Mutating a nanobody against a Pseudictyota dubia GST C-terminal domain-containing protein

The target is a GST C-terminal domain-containing protein from Pseudictyota dubia, possibly just one domain of it: MQRYAAKKAGFYPTDDIDALVCDECCDTLEEFLLKFPFAAKDEEEKKAKRAEFVKGPMTEISKFIEQKIQDAGGKGFVASGPSVADIMLMVNVKSVESGFMDYINTDFYTNYPGITAVTTAMKEHPKVKAYYDSLN

The starting nanobody, numbered sequentially rather than by an antibody scheme: QVQLQESGGGLVQAGGSLRLSCAASGTVDRFTVTGWYRQAPGKQREWVAGILGGEYPSYADFVKGRFTISRDNAKNTVFLQMNSLKPEDTAVYYCNRWHLLYFPLGEPWGKGTQVTVSS

This is the structural model for those sequences.
Amino acid sequence: MQRYAAKKAGFYPTDDIDALVCDECCDTLEEFLLKFPFAAKDEEEKKAKRAEFVKGPMTEISKFIEQKIQDAGGKGFVASGPSVADIMLMVNVKSVESGFMDYINTDFYTNYPGITAVTTAMKEHPKVKAYYDSLN
Amino acid sequence: QVQLQESGGGLVQAGGSLRLSCAASGTVDRFTVTGWYRQAPGKQREWVAGILGGEYPSYADFVKGRFTISRDNAKNTVFLQMNSLKPEDTAVYYCNRWHLLYFPLGEPWGKGTQVTVSS
């Protein structure tokens, strides 16, 4: 659903190789939510499960994402311009930084300069900025 | 197409309670949060609380311990129970839905429901 809407809005790569990279990165970001331990019987278990998630899948996913951004030149997942993968990354980072995911440090991504740079730039993209400004 | 409708606001004295309701229709993706933002005059809209499905609530720090979010699965209605209200809780409260990964595509904000807490 998100990728189809992105194609109509000009956020999906037209080059076949770039599209493959974009899709792989989108799938990796979806893996974050699929592996996230939302369920817990109490706060102690929630804290423990979230700590394990941070040390395991979250770190693994973040390292993969960071490497992909660096491989593409540091400005997004593909060199040809912003894509839906960059947008999904921005939203995923905002979800963590909002505090919605209890017991996960909201400053986690400060250790990932590529992720930080891409998400900061994406927030300033005209279409993205227009949306968030409409919330104020 | 789907519209979120807020209700339950009002005037209450400090220390009092109110219960806000957010009626929604339609099915959402499993990672869509339903929740509340608020906006006081001259301030930016800020997140208050959200619930994923009917089971995974989360709260902004400034309301933890005072507000409780819940969902009536049968009615697809989300509630915000607001206890120990303070004058600084005075704001228009907005219900919205957001996805933890997908960029929102044009769900408009409603008119909200006014909460006024007098000292």

Every structure and verdict here comes from computation, not from measured binding.

The first mutant is F103V in CDR3, where the phenylalanine lies against target I87, M90, V91, V128, Y131 and Y132. The model says F103V strengthens the interface, so it becomes the incumbent. Valine only grazes target V91 and Y132, but binder Y37 and W47 gain hydrogen bonds to the backbone of target S98 and G99. Shedding the ring may let the whole nanobody seat better.

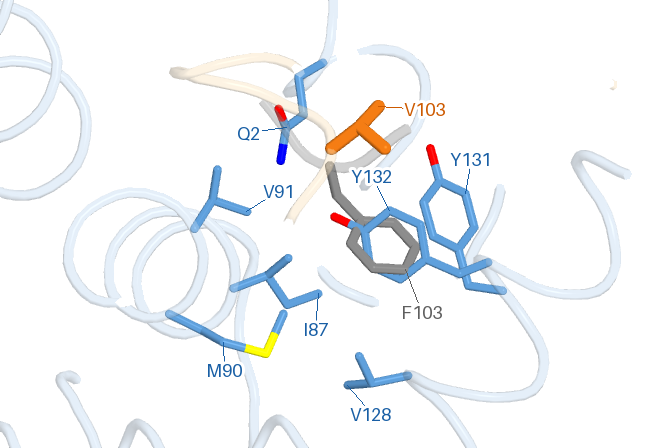
F103V near target I87, V91 and Y132, with the old side chain gray, the new one orange and target residues blue. Each close-up shows one of several predicted models, with close polar atoms joined by dashes; only those that persist from model to model count as bonds in the text.

Next come F31Q in CDR1 and Y102F in CDR3. F31 touches target L33, while Y102 rests on target Q2 and makes a backbone hydrogen bond to Y132. As a result of the pair, predicted affinity falls sharply. The model cannot place this mutant reliably. A polar amide may suit the leucine poorly, or the tyrosine hydroxyl may matter, but the two effects cannot be separated.

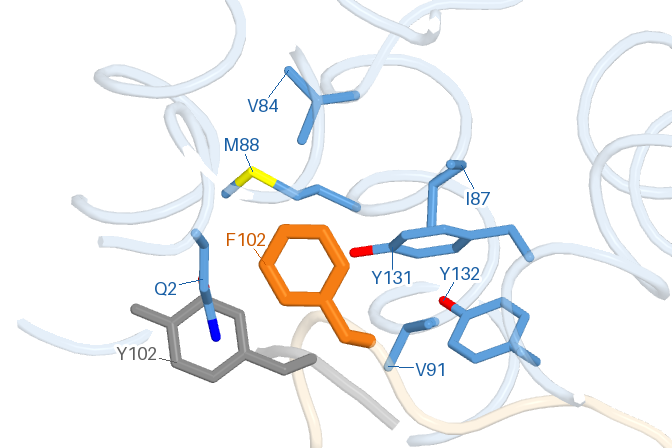
Y102F with target Q2, M88, V91 and Y132.

Y59A in CDR2 is paired with L101H in CDR3. Y59 bonds through its backbone to target D102, and L101 packs against target E30 and L33. Introducing both greatly lowers predicted affinity. Both positions keep their contacts, yet hydrogen bonds to target S98, Y103 and Y132 disappear elsewhere. Histidine may be too polar beside that leucine, or the lost tyrosine may have braced CDR2.

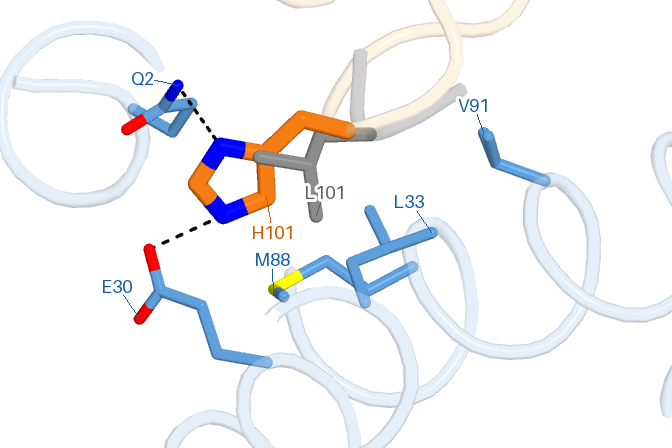
L101H with target E30, L33 and M88.

Y102H alone changes the ring that rests on target Q2. The model says it badly weakens the interface, and no trustworthy pose emerges. Histidine could still make the backbone bond to target Y132, so the size or chemistry of the tyrosine side chain probably matters.

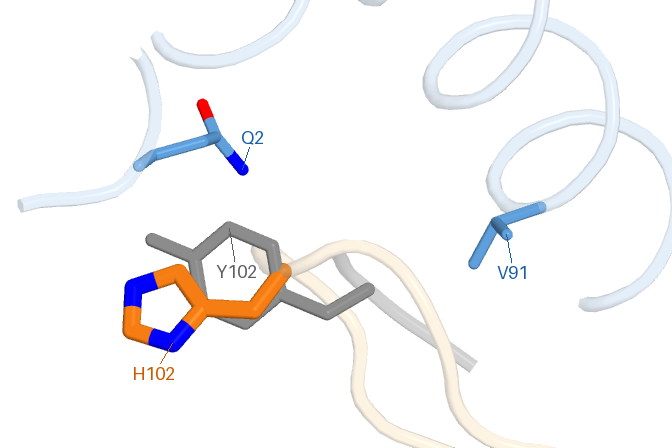
Y102H with target Q2 and V91.

Y56V and L100D alter two neighbors of target F38: Y56 in CDR2 also touches A39, and L100 in CDR3 also touches L33. With these changes, computed affinity drops steeply, and the binding geometry is uncertain. Burying a carboxylate against greasy residues should be costly, though losing the tyrosine ring could also be responsible.

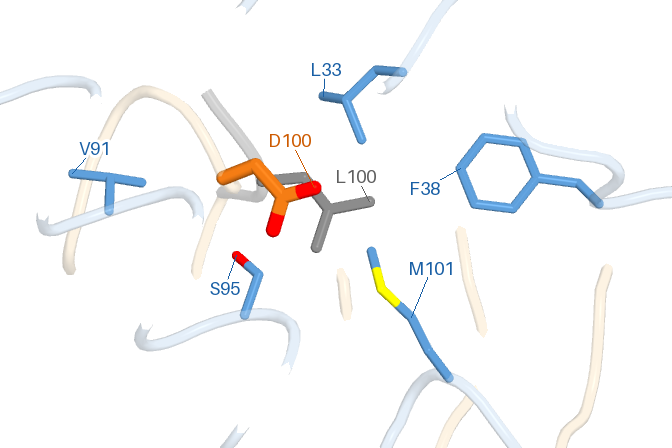
L100D laid onto the earlier design's pose, with target L33, F38 and V91.

F31W enlarges the CDR1 ring that touches target L33. Introducing it leaves predicted affinity about the same, and the incumbent stays. Tryptophan reaches target F38 as well, so there seems to be room for it, but the extra contact brings no clear benefit.

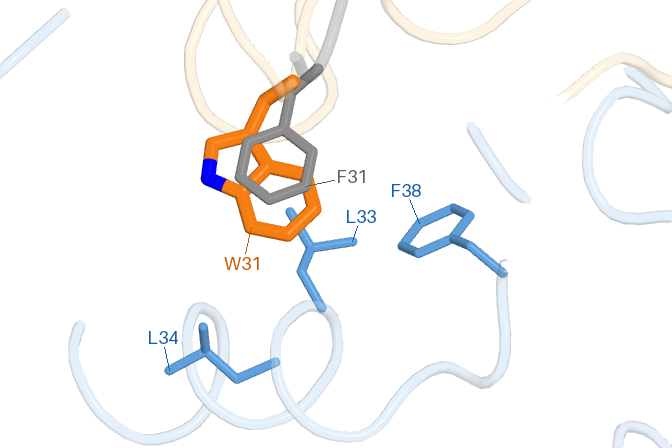
F31W with target L33, L34 and F38.

L52F changes a CDR2 leucine that contacts target F38 and F100. The model says the interface becomes much weaker. Phenylalanine touches the same two rings, but the framework hydrogen bonds to target S98 and G99 are gone. The extra bulk plausibly nudges the nanobody out of position.

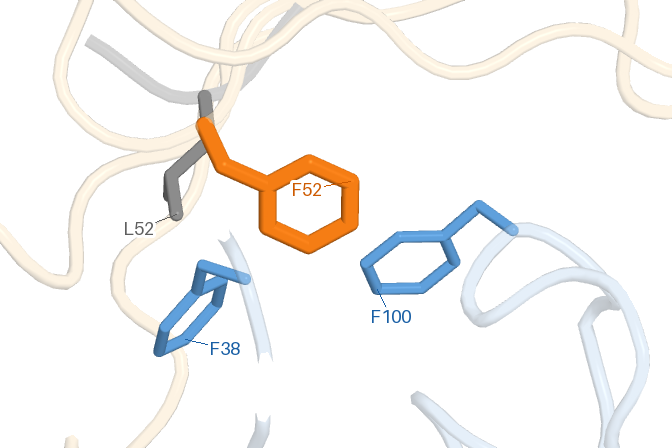
L52F with target F38 and F100.

W98F shrinks a CDR3 ring that lies on target S98. As a result, predicted affinity decreases heavily. Phenylalanine merely brushes target S98 and F100, and the hydrogen bonds from binder Y37 and K64 are lost. The larger indole is probably needed to span this gap.

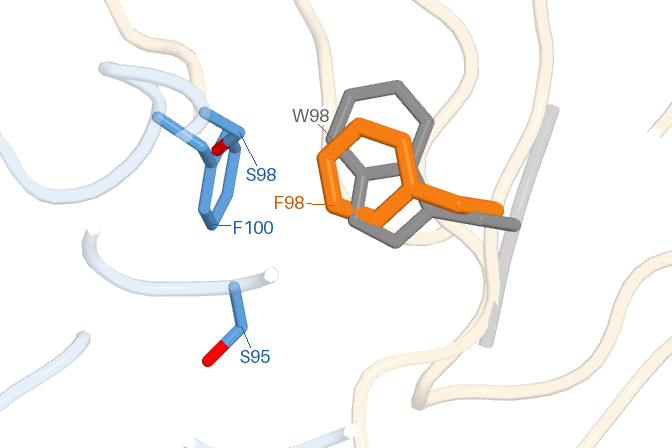
W98F with target S95, S98 and F100.

Y56N and L101S replace the tyrosine on target F38 and A39 and the leucine on target E30 and L33. Introducing them cuts modelled affinity drastically, leaving no dependable pose. Both swap a sizeable packing surface for a smaller polar group. That fits the earlier results at these positions, although neither position is tested alone.

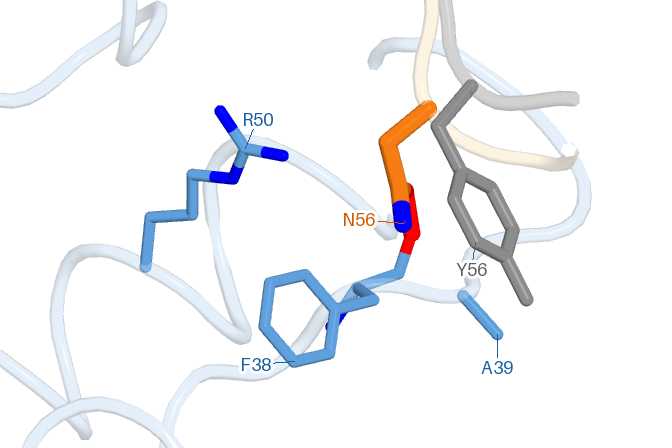
Y56N with target F38, A39 and R50.

V33Q changes a CDR1 valine that sits against target F100. The model says it weakens the interface severely. Glutamine still touches the ring, and binder W98 picks up target K94 and S95, but binder L52 loses F100 and the framework bonds to target S98 and G99 break. A longer, polar side chain likely disturbs the packing around that phenylalanine.

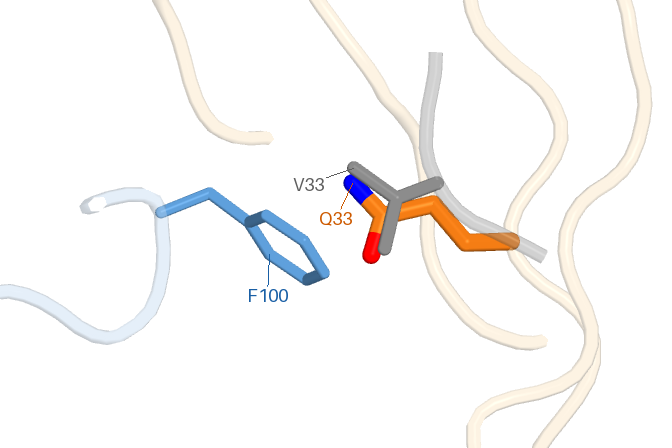
V33Q with target F100.

P108K replaces a CDR3 proline that has no consistent contact with the target. As a result, predicted affinity increases, and this mutant takes over as the incumbent. The lysine only skims target N136, too little to explain the gain. Freeing the loop backbone or adding positive charge near the end of the target chain might help.

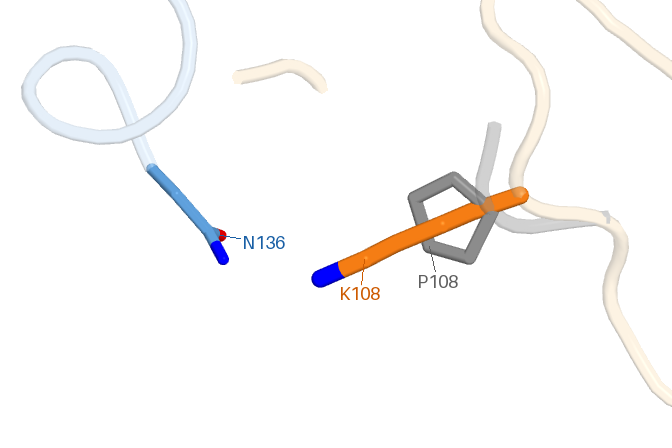
P108K with target N136.

F31W now returns on the new incumbent, where F31 touches target L33 and F38. Introducing it again leaves predicted affinity essentially unchanged, so it is not kept. Tryptophan adds target L34, but either aromatic appears to cover this patch adequately.

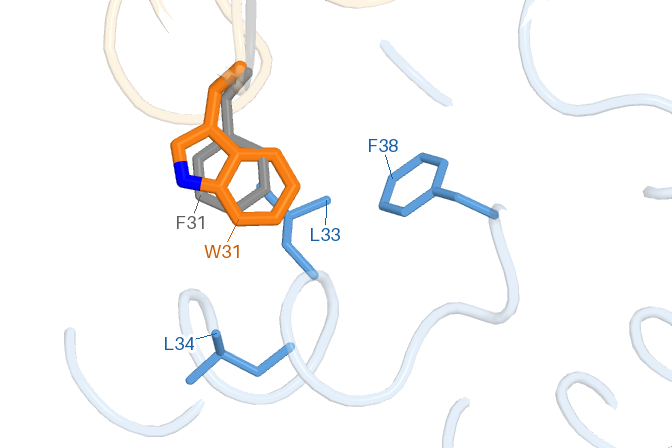
F31W in this background, with target L33, L34 and F38.

F31W is then combined with P104V in CDR3, where the proline lies against target M90, V91, K94 and Y132. The model says the pair strengthens the interface, and both changes enter the incumbent. W31 again covers target L33, L34 and F38. V104 sits somewhere new, against target Q2 and A6, with backbone hydrogen bonds to Q2 and Y131, while the framework bonds to target S98 and G99 are given up. Since F31W alone is neutral, P104V is the likelier driver, though it may depend on its partner. Removing proline frees a backbone NH and probably lets the loop rearrange.

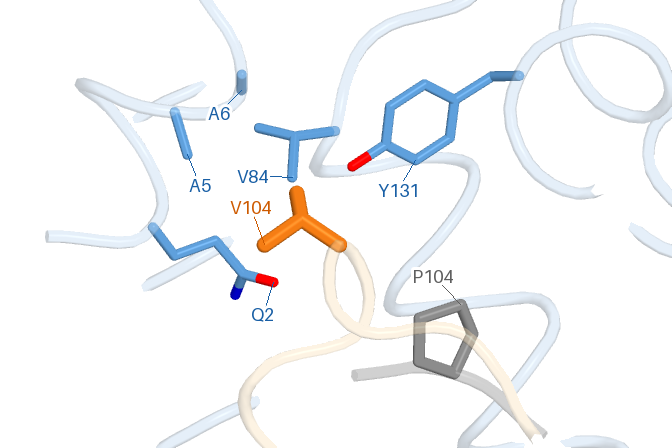
P104V with the old binder laid onto the new pose, showing target Q2, A6 and Y131.

S58D changes a CDR2 serine that packs on target F100 and hydrogen bonds to both its backbone and D102. As a result, expected affinity falls a long way. Aspartate touches only target A39, and neighboring binder Y59 loses its bond to target D102. Repulsion between the two carboxylates, plus the loss of a hydroxyl donor, is the likely cause.

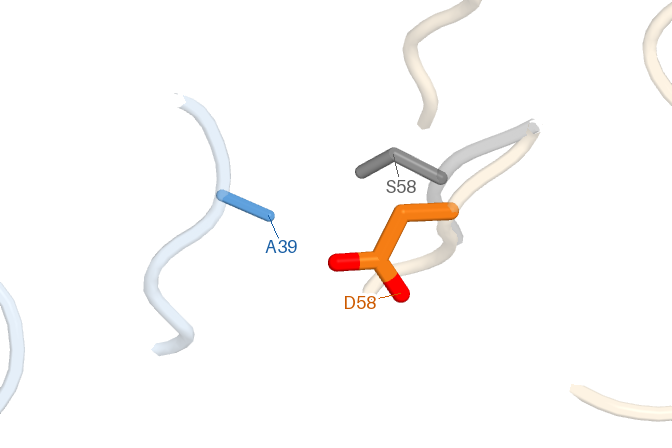
S58D with the old binder laid onto the new pose, showing target A39.

W31M comes with V103Y. W31 covers target L33, L34 and F38, while V103 now packs against target I87, M88 and V91 and makes backbone bonds to Q2 and Y132. Introducing the pair strongly reduces predicted affinity. Methionine finds no stable contact, tyrosine shifts toward target V84, and binder V104 loses target Q2. Either change could be to blame, though a ring crowding position 103 would agree with the first mutant.

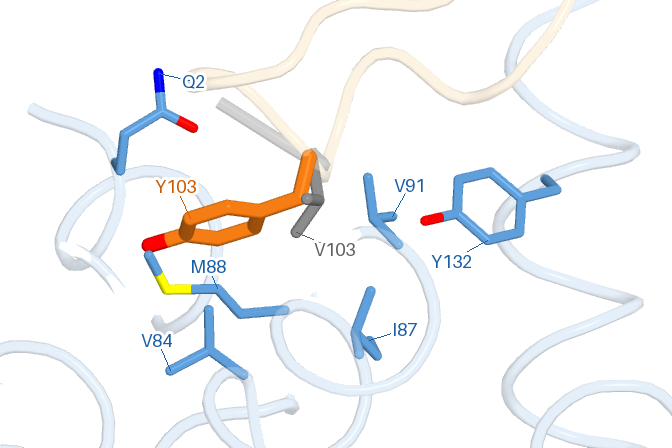
V103Y with target Q2, V84, I87 and Y132.

The best design overall carries F31W, F103V, P104V and P108K. It is predicted to bind far better than the start, with a confidently modelled interface: QVQLQESGGGLVQAGGSLRLSCAASGTVDRWTVTGWYRQAPGKQREWVAGILGGEYPSYADFVKGRFTISRDNAKNTVFLQMNSLKPEDTAVYYCNRWHLLYVVLGEKWGKGTQVTVSS

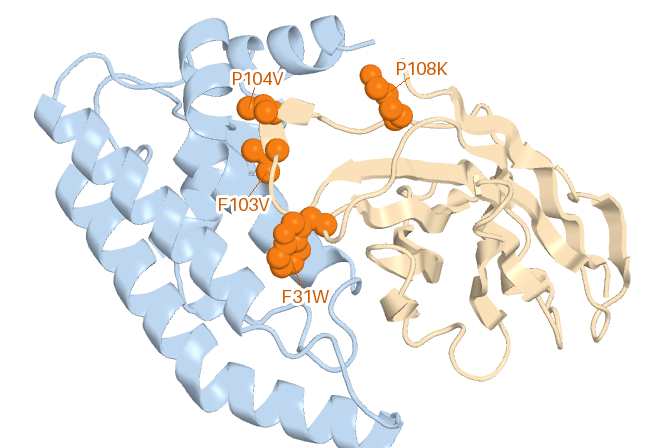
The final complex, target pale blue and binder pale orange, with side chains that differ from the start as orange spheres.

So what does this target want? The predictions favor hydrophobic cover for its L33, F38 and F100. On the binder, that means phenylalanine or tryptophan at 31, compact V33 and L52, and the full indole of W98. Y56, L100 and L101 are also worth keeping, though the evidence comes only from paired changes. Binder S58 suits target D102 as a small, neutral hydrogen-bond donor, and the final model adds salt bridges from binder K64 to target D102 and from binder E107 to target K94.

Further along CDR3, the predictions favor tyrosine at 102, valine over a ring at 103 against target I87, M88 and V91, and probably valine at 104, whose backbone bonds to target Q2 and Y131. Lysine is preferred to proline at 108, where it ends up hydrogen bonding to target L135 and N136. They argue against polar or charged groups on the hydrophobic patch, extra bulk at binder 52 and an acid facing target D102.